Scientist: The target is a glutathione S-transferase domain protein from Actinomycetes: MAAHHCELLAHICGEAEWLAAQASSAHTPPSLEEVGFIHLSAPRQVHVPANLLYAGRDDLVLLLVEPGRIEAPIRWEQGVPPAADGSLFPHLYGPLPCAAVRGARPYRPGPDGAFAPLEL

The starting binder is a nanobody, numbered sequentially along its chain: QVQLVETGGGLVQPGGSLKLSCAASGSLSSFAPFGWYRQAPGKQRELVATMAANGRTESEDSVKGRFTISRDNAKNTVYLQMNSLKPEDTAVYYCNAIDRRRPYIAYWGQGTQVTVSS

Modelled complex:
Amino acid sequence: MAAHHCELLAHICGEAEWLAAQASSAHTPPSLEEVGFIHLSAPRQVHVPANLLYAGRDDLVLLLVEPGRIEAPIRWEQGVPPAADGSLFPHLYGPLPCAAVRGARPYRPGPDGAFAPLEL
Amino acid sequence: QVQLVETGGGLVQPGGSLKLSCAASGSLSSFAPFGWYRQAPGKQRELVATMAANGRTESEDSVKGRFTISRDNAKNTVYLQMNSLKPEDTAVYYCNAIDRRRPYIAYWGQGTQVTVSS
């Protein structure tokens, strides 16, 4: 059924940020005010920004996001910084409602300090 | 605020070497990762090499074994040593750094031109 074509996206945030978002029903990280959007990833992409941006962190949560439950625009644009393979990343131009989050789980680096690709 | 300035580009023959410098206007103590990117005419900017906070470095397959990222903390400078240069390495090279306190903001230099031609 084409009308229920639902592809999950991923978002990385701190554990404390996710707790705060749940209390206020929406996640509004500082990037939204400072650069205008929230960084999302396709599941196959999420380890790329994790390894570039969050090396050494062990307090991260990975949010599984249902884009169909989000009213704000999602645009597929060049990553910040650009991906090695030229892949585009989904950028959410508005708050992430908690109702759009289908799952939340710890996202920790492996023994070598690298974040593994997300397998769903 | 930190500003990044790349230097060391120029014209070099195939098989030659260059060392690029990325000098920061302030302390890089809270910064990781560092990266070098390049953009050839008509192409998208691509990653070349990275250095994580723990000093681990990675180079992309197209330059592996030939290009090495390094840093000098005393000089607030990141380097790219480029050996065995090929015409396909011709590009503008950009330095990138992320302040871990605000990891959603990337800092970029203005770029330096590398031209490999006989």
């Amino acid at each position: 059924m084409a009308a229920h074509h639902c592809e999950l996206l991923a978002h990385i945030c701190g554990e404390a940020e996710w707790l705060a978002a749940q209390a206020s029903s929406a996640h509004t990280p500082p990037s939204l005010e400072e650069v205008g959007f929230i960084h999302l990833s396709a599941p196959r992409q999420v380890h790329v920004p994790a390894n570039l941006l969050y090396a050494g962190r062990d307090d991260l949560v990975l949010l599984l996001v249902e884009p169909g439950r989000i009213e704000a625009p999602i645009r597929w644009e060049q990553g910040v910084p650009p991906a090695a393979d030229g892949s585009l990343f989904p950028h959410l131009y508005g708050p992430l409602p908690c109702a759009a989050v289908r799952g939340a789980r710890p996202y920790r680096p492996g023994p070598d300090g690298a974040f593994a690709p997300l397998e769903l | 605020q930190v500003q990044l300035v790349e230097t060391g580009g120029g014209l070099v023959q195939p098989g030659g070497s260059l060392k690029l410098s990325c000098a920061a206007s302030g302390s890089l103590s809270s910064f990781a990762p560092f990266g070098w990117y390049r953009q050839a005419p008509g192409k998208q900017r691509e990653l070349v090499a990275t250095m994580a906070a723990n000093g681990r470095t990675e180079s992309e397959d197209s330059v592996k074994g030939r290009f090495t990222i390094s840093r000098d903390n005393a000089k607030n400078t990141v380097y790219l040593q480029m050996n065995s240069l090929k015409p396909e390495d011709t590009a503008v090279y950009y330095c990138n750094a992320i302040d871990r306190r605000r990891p959603y903001i990337a800092y970029w230099g203005q770029g330096t031109q590398v031209t490999v031609s006989s």

How does it sit?

Colleague: All structures and outcomes here are computed predictions, untested by experiment. The binder's CDR1 and CDR3 meet the target's helical Leu52 and Leu53, and CDR3 also reaches from target Pro30 to His39. CDR2 touches target Asp112, while the framework lies against the target loop carrying Pro81, Pro82 and Ala84.

Scientist: The binder's Pro103, in CDR3, rests on target Tyr54. Briefly, P103I and predicted binding?

Colleague: Impairs it. No reliable pose emerges. Isoleucine is also nonpolar, but lacks the backbone-constraining ring that may shape this loop.

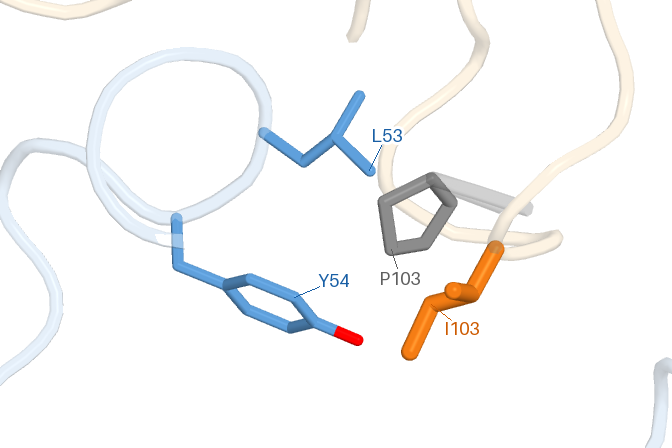
P103I near target Leu53 and Tyr54, with the old side chain gray, the new one orange and target residues blue. The close-ups each come from a single predicted structure, whose polar contacts are dashed; the text goes by what most predictions agree on, which may be fewer bonds.

Scientist: Binder Arg102 forms a salt bridge with target Glu34. Relative to the baseline, is R102I modelled as tighter or looser?

Colleague: Looser, with an uncertain placement. Isoleucine has no charge to pair with the glutamate, which likely accounts for it.

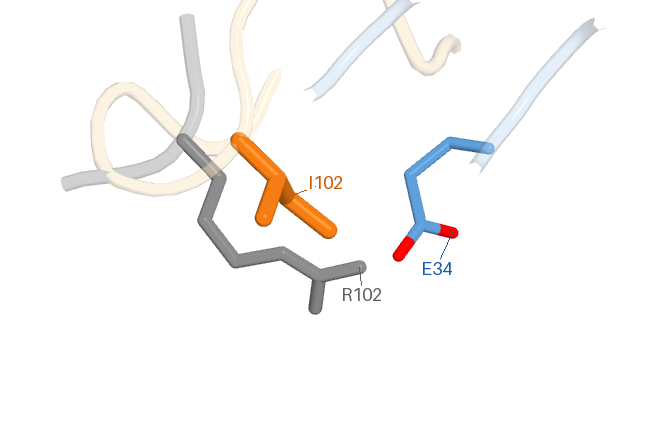
R102I beside target Glu34.

Scientist: Consider I105N, where the binder's isoleucine only grazes target Glu34. Does it raise, lower or preserve predicted binding?

Colleague: Lowers it, and the pose is unresolved. So faint a contact explains little; perhaps isoleucine supports CDR3 itself.

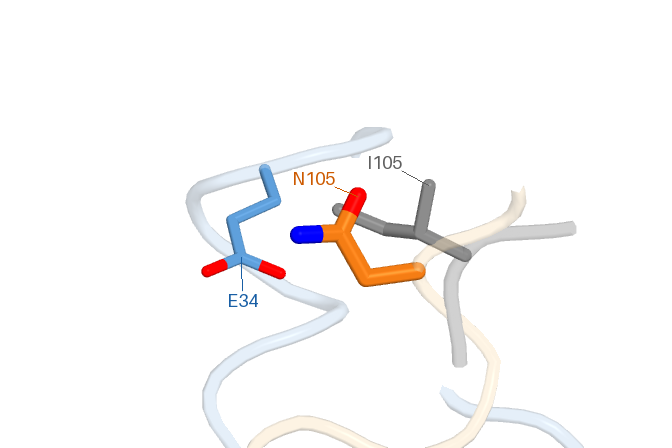
I105N near target Glu34.

Scientist: R102S+P103R replaces the binder's partners for target Glu34 and Tyr54. In which direction does it push predicted binding?

Colleague: Downward, with no dependable pose. An arginine one position along apparently cannot compensate, though either substitution could be responsible.

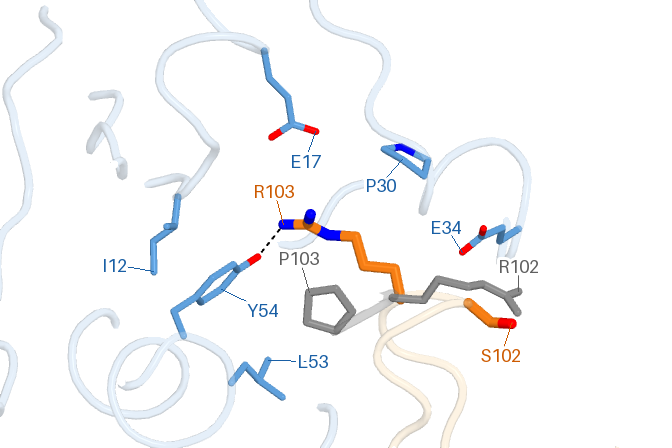
R102S+P103R near target Pro30, Glu34, Leu53 and Tyr54.

Scientist: Binder Ile98, in CDR3, packs against target Leu53. How would I98L change the interaction?

Colleague: It is predicted to weaken it, leaving the docking unclear. The side chains are isomers, so branching probably matters as well as hydrophobicity.

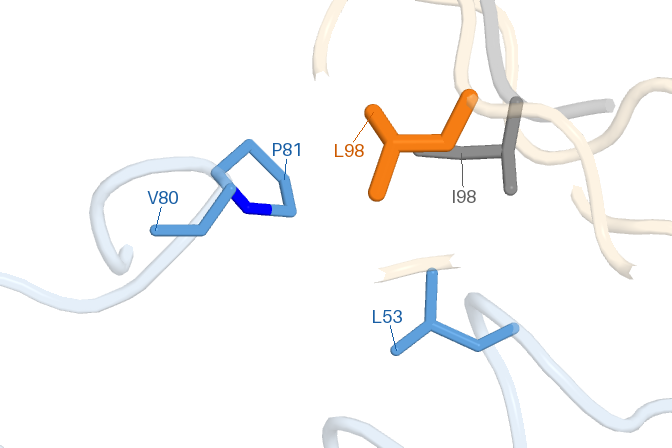
I98L among target Leu53, Val80 and Pro81.

Scientist: Binder Thr50, in CDR2, brushes target Leu52. Would you expect T50Y to destabilise the complex?

Colleague: Yes, that is the prediction, and no convincing pose appears. There may be too little room for an aromatic ring.

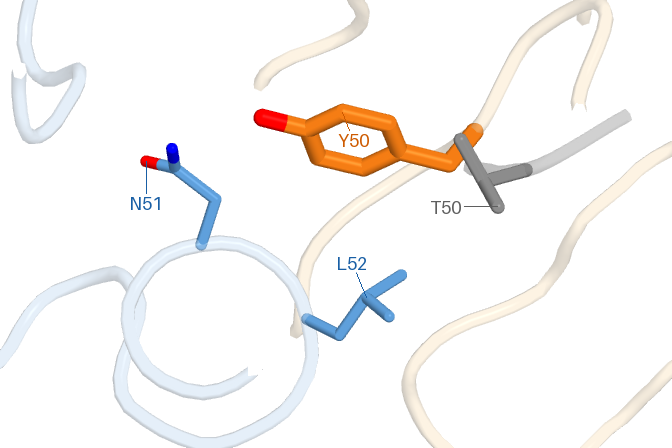
T50Y near target Asn51 and Leu52.

Scientist: Back to binder Pro103, against target Tyr54. P103E and predicted binding?

Colleague: Impairs it, without a settled pose. As with isoleucine, losing the ring may loosen the loop, and target Glu34 could also repel the added acid.

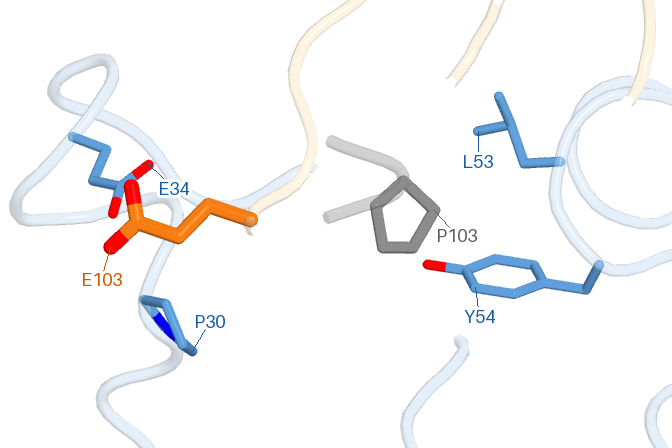
P103E, laid onto the earlier design's pose, with target Pro30, Glu34, Leu53 and Tyr54.

Scientist: Binder Tyr104 lies against target Pro30, Ser31, Glu34 and His39, and hydrogen-bonds to Glu34. Is Y104N modelled as tighter or looser?

Colleague: Neither; predicted affinity roughly matches the baseline, which stays. Asparagine touches target Ser31 and Val35 and hydrogen-bonds to Glu34 and His39, while binder Asn54 gains contact with target Ala55. These may offset the lost ring.

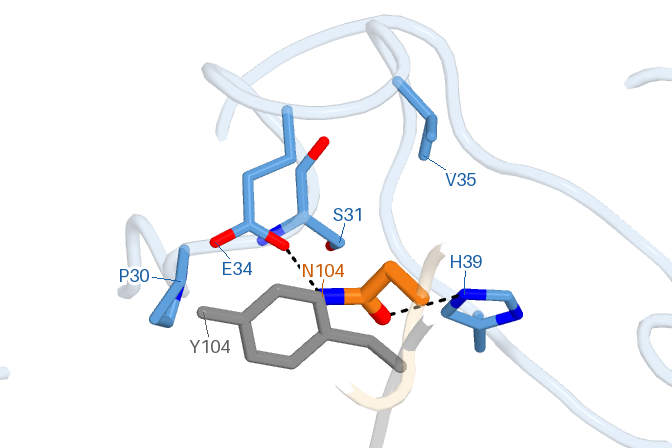
Y104N among target Pro30, Ser31, Glu34, Val35 and His39.

Scientist: Consider Y104R, replacing that same tyrosine beside target Glu34 and His39. What happens to predicted binding?

Colleague: It rises, making this the baseline. Arginine lies along target His39, Leu53 and Val80 and hydrogen-bonds to Val80's backbone. In CDR2, binder Ala52 meets target Leu52, binder Ala53 makes a backbone hydrogen bond with that leucine, and binder Asn54 touches target Ala55. Arginine's reach and the closer CDR2 fit plausibly both contribute.

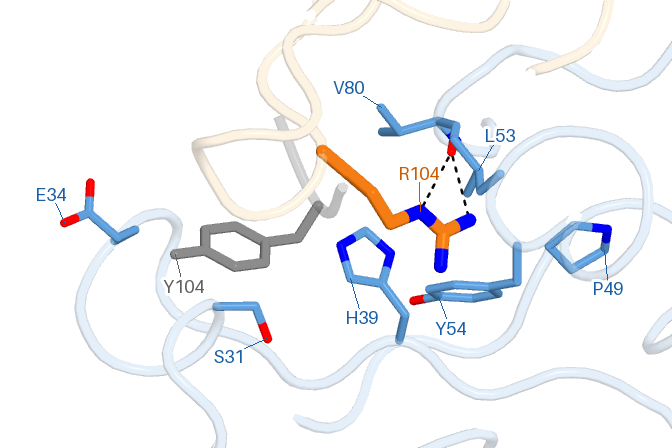
Y104R with target Glu34, His39, Leu53 and Val80.

Scientist: Binder Ala32 skims target Leu53, and binder Ala52 sits on target Leu52. Which way does A32M+A52F push predicted binding?

Colleague: Sharply downward, with no trustworthy pose. Both add bulk, so crowding is plausible, but their effects cannot be separated.

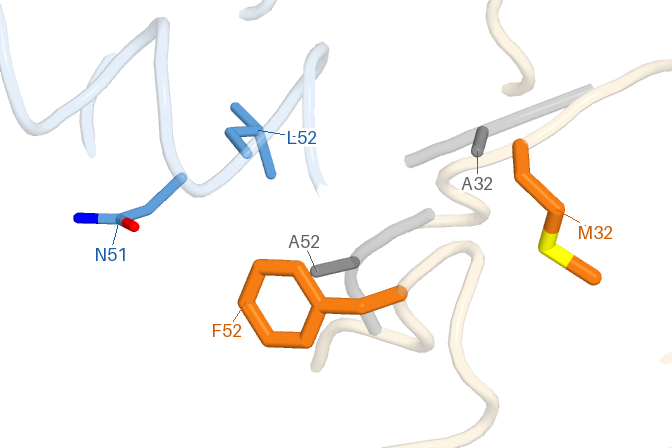
A32M+A52F near target Asn51 and Leu52.

Scientist: How would R102H, at the binder's salt bridge to target Glu34, change the interaction?

Colleague: It is expected to weaken it greatly, and placement is doubtful. Histidine is shorter and mostly neutral. Like isoleucine and serine, it probably cannot sustain the charge pairing.

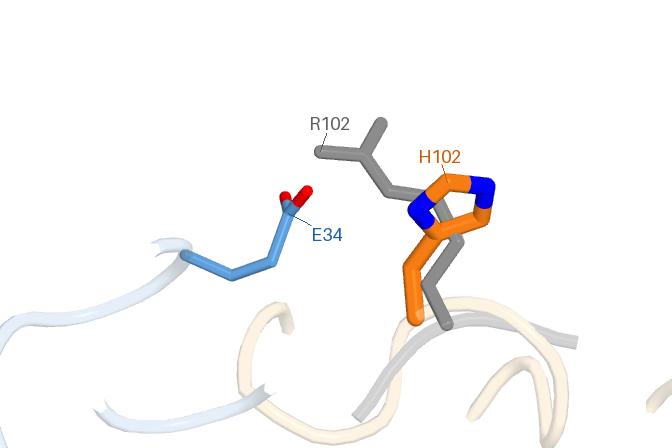
R102H, laid onto the earlier design's pose, beside target Glu34.

Scientist: Would you expect A52M alone, where the binder's alanine meets target Leu52, to destabilise the complex?

Colleague: Yes, the predicted loss is large and the pose unresolved. Even flexible methionine seems too big here.

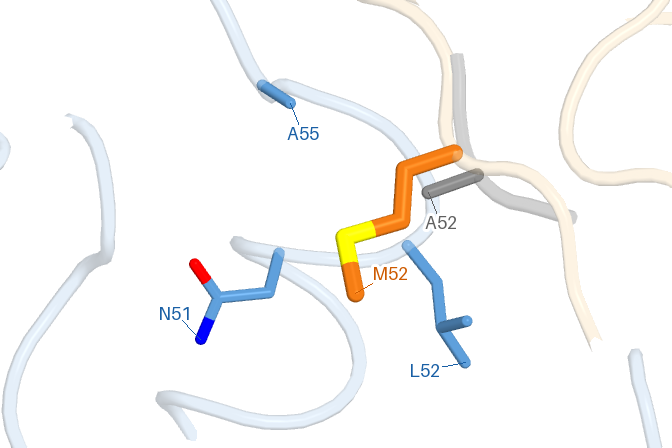
A52M near target Asn51, Leu52 and Ala55.

Scientist: Binder Ala53 bonds backbone to backbone with target Leu52, and both it and binder Asn54 touch target Ala55. A53L+N54V and predicted binding?

Colleague: Impairs it badly, with no credible pose. Either branched side chain might disturb CDR2's close approach.

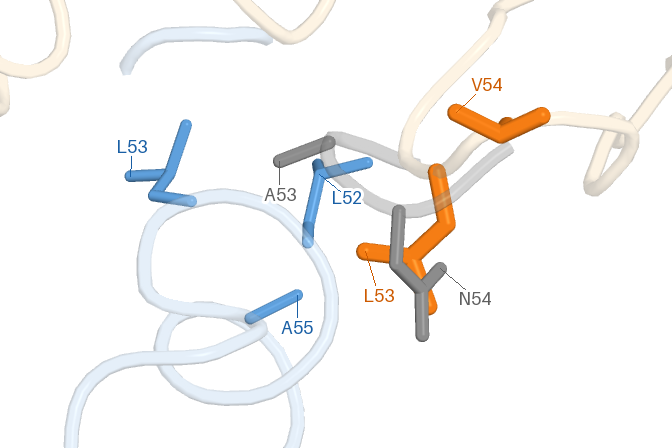
A53L+N54V near target Leu52, Leu53 and Ala55.

Scientist: A52L also replaces the binder's alanine on target Leu52. Is it modelled as tighter or looser?

Colleague: Much looser, and the docking is uncertain. Leucine, methionine and phenylalanine together suggest a shortage of space.

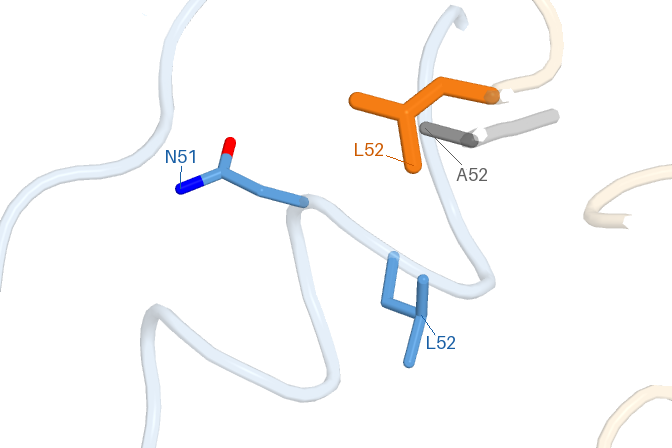
A52L near target Asn51 and Leu52.

Scientist: Consider P103Y+R104M. Binder Pro103 now touches target Ser31 and Glu34, while binder Arg104 contacts target His39, Leu53 and Val80. Does predicted binding rise, fall or hold?

Colleague: It falls steeply, without a reliable pose. The proline's constraint and the arginine's hydrogen bond both go, and either loss could matter.

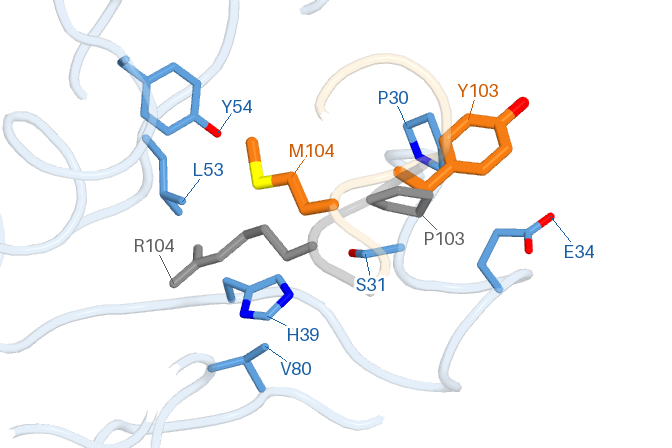
P103Y+R104M with target Ser31, Glu34, His39, Leu53 and Val80.

Scientist: Binder Pro33, in CDR1, nestles against target Leu52, Leu53 and Pro81. In which direction does P33T push predicted binding?

Colleague: Downward. Threonine touches target Leu52 and hydrogen-bonds to its backbone, but the pose shifts. Binder Tyr37, Gln44 and Pro103 gain contacts with target Pro81, Gln78 and Leu53, respectively. Binder Ala52 and Ala53 lose target Leu52, and binder Leu47 loses target Ala84. Those losses seem to outweigh the gains.

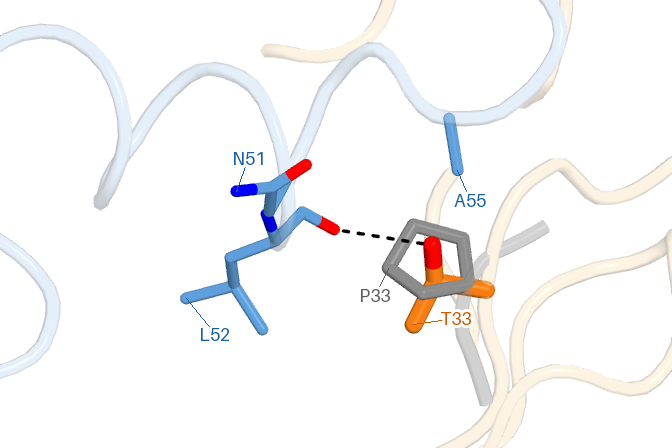
P33T, with the old binder laid onto the new pose, near target Asn51, Leu52 and Ala55.

Scientist: Binder Thr50 grazes target Leu52, and binder Arg104 bonds to target Val80's backbone. How would T50N+R104Y change the interaction?

Colleague: It is predicted to strengthen it, and both substitutions carry forward. Tyrosine covers target Pro30, Ser31, Glu34, Val35 and His39, hydrogen-bonding to Glu34. Binder Arg100 bonds to target Ala55's backbone, and binder Pro103 reaches target Leu53. This variant differs from the start only by T50N, so asparagine appears to help, though its faint contact with target Leu52 doesn't explain why.

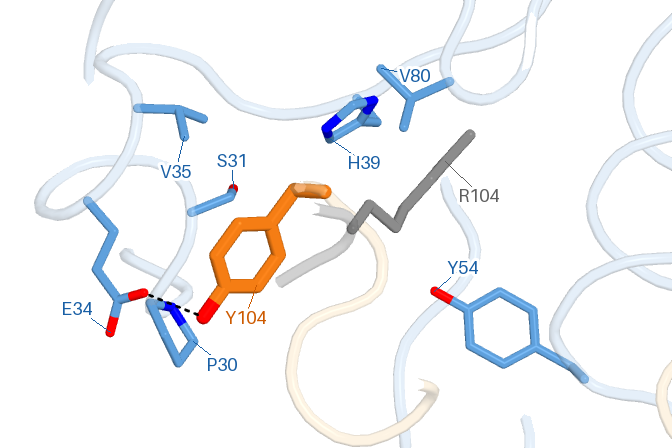
R104Y among target Pro30, Ser31, Glu34, Val35 and His39.

Scientist: Binder Arg56, in CDR2, now only brushes target Asp112 and Ala114. Would you expect R56E to destabilise the complex?

Colleague: Yes, strongly in the model, with no clear pose. Reversing the charge near an aspartate may cause repulsion even without close contact.

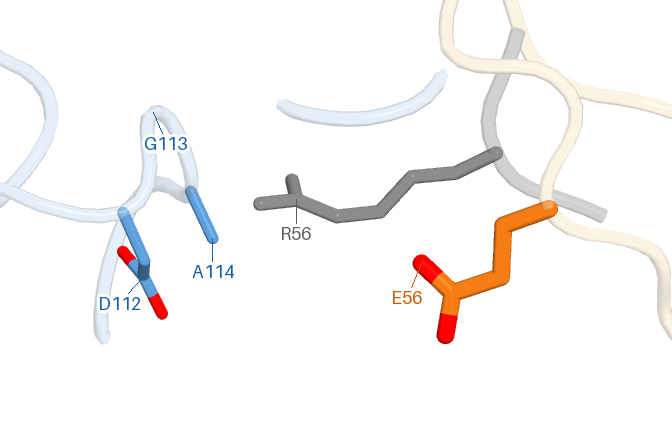
R56E near target Asp112, Gly113 and Ala114.

Scientist: Binder Pro33 still sits against target Leu52, Leu53 and Pro81. P33A and predicted binding?

Colleague: Improves it greatly, making this the baseline. Alanine touches only target Leu52, and binder Ala32 settles onto target Leu53. Binder Ile98 loses target Val80, and binder Arg100 loses its bond to target Ala55. The contacts hardly explain so large a gain; perhaps a small side chain lets CDR1 seat better than rigid proline or branched, polar threonine does.

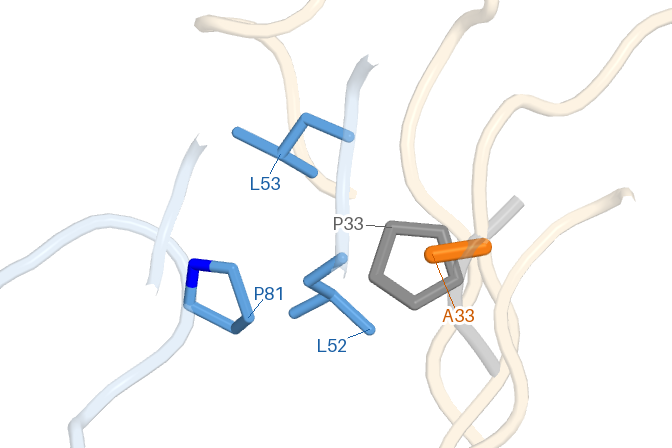
P33A near target Leu52, Leu53 and Pro81.

Scientist: Which design is best overall?

Colleague: The one carrying P33A+T50N, with a confidently modelled interface and far better predicted binding than the start: QVQLVETGGGLVQPGGSLKLSCAASGSLSSFAAFGWYRQAPGKQRELVANMAANGRTESEDSVKGRFTISRDNAKNTVYLQMNSLKPEDTAVYYCNAIDRRRPYIAYWGQGTQVTVSS

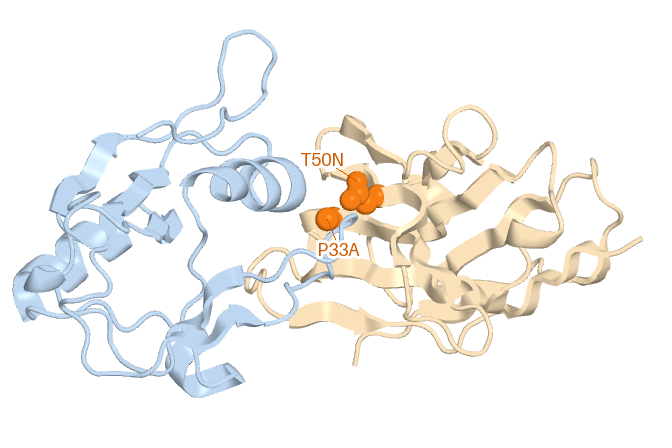
The whole final complex, target pale blue and binder pale orange, with side chains that differ from the start as orange spheres.

Scientist: What does this target want from a binder?

Colleague: The predictions favor a close fit around target Leu52 and Leu53: small alanines at binder positions 33 and 52, asparagine at 50 and isoleucine at 98. They favor Arg102 opposite target Glu34, with Pro103 and Ile105 kept in CDR3, and Arg56 near target Asp112. Binder position 104 is more tolerant, accepting tyrosine, asparagine or arginine, all able to donate hydrogen bonds. The framework's Tyr37, Leu47 and Trp108 cover target Pro82 and Ala84, though none is varied here. The predictions disfavor bulk at binder positions 50 and 52, threonine at 33, losing the positive charge at 102, and acids facing the target's acids.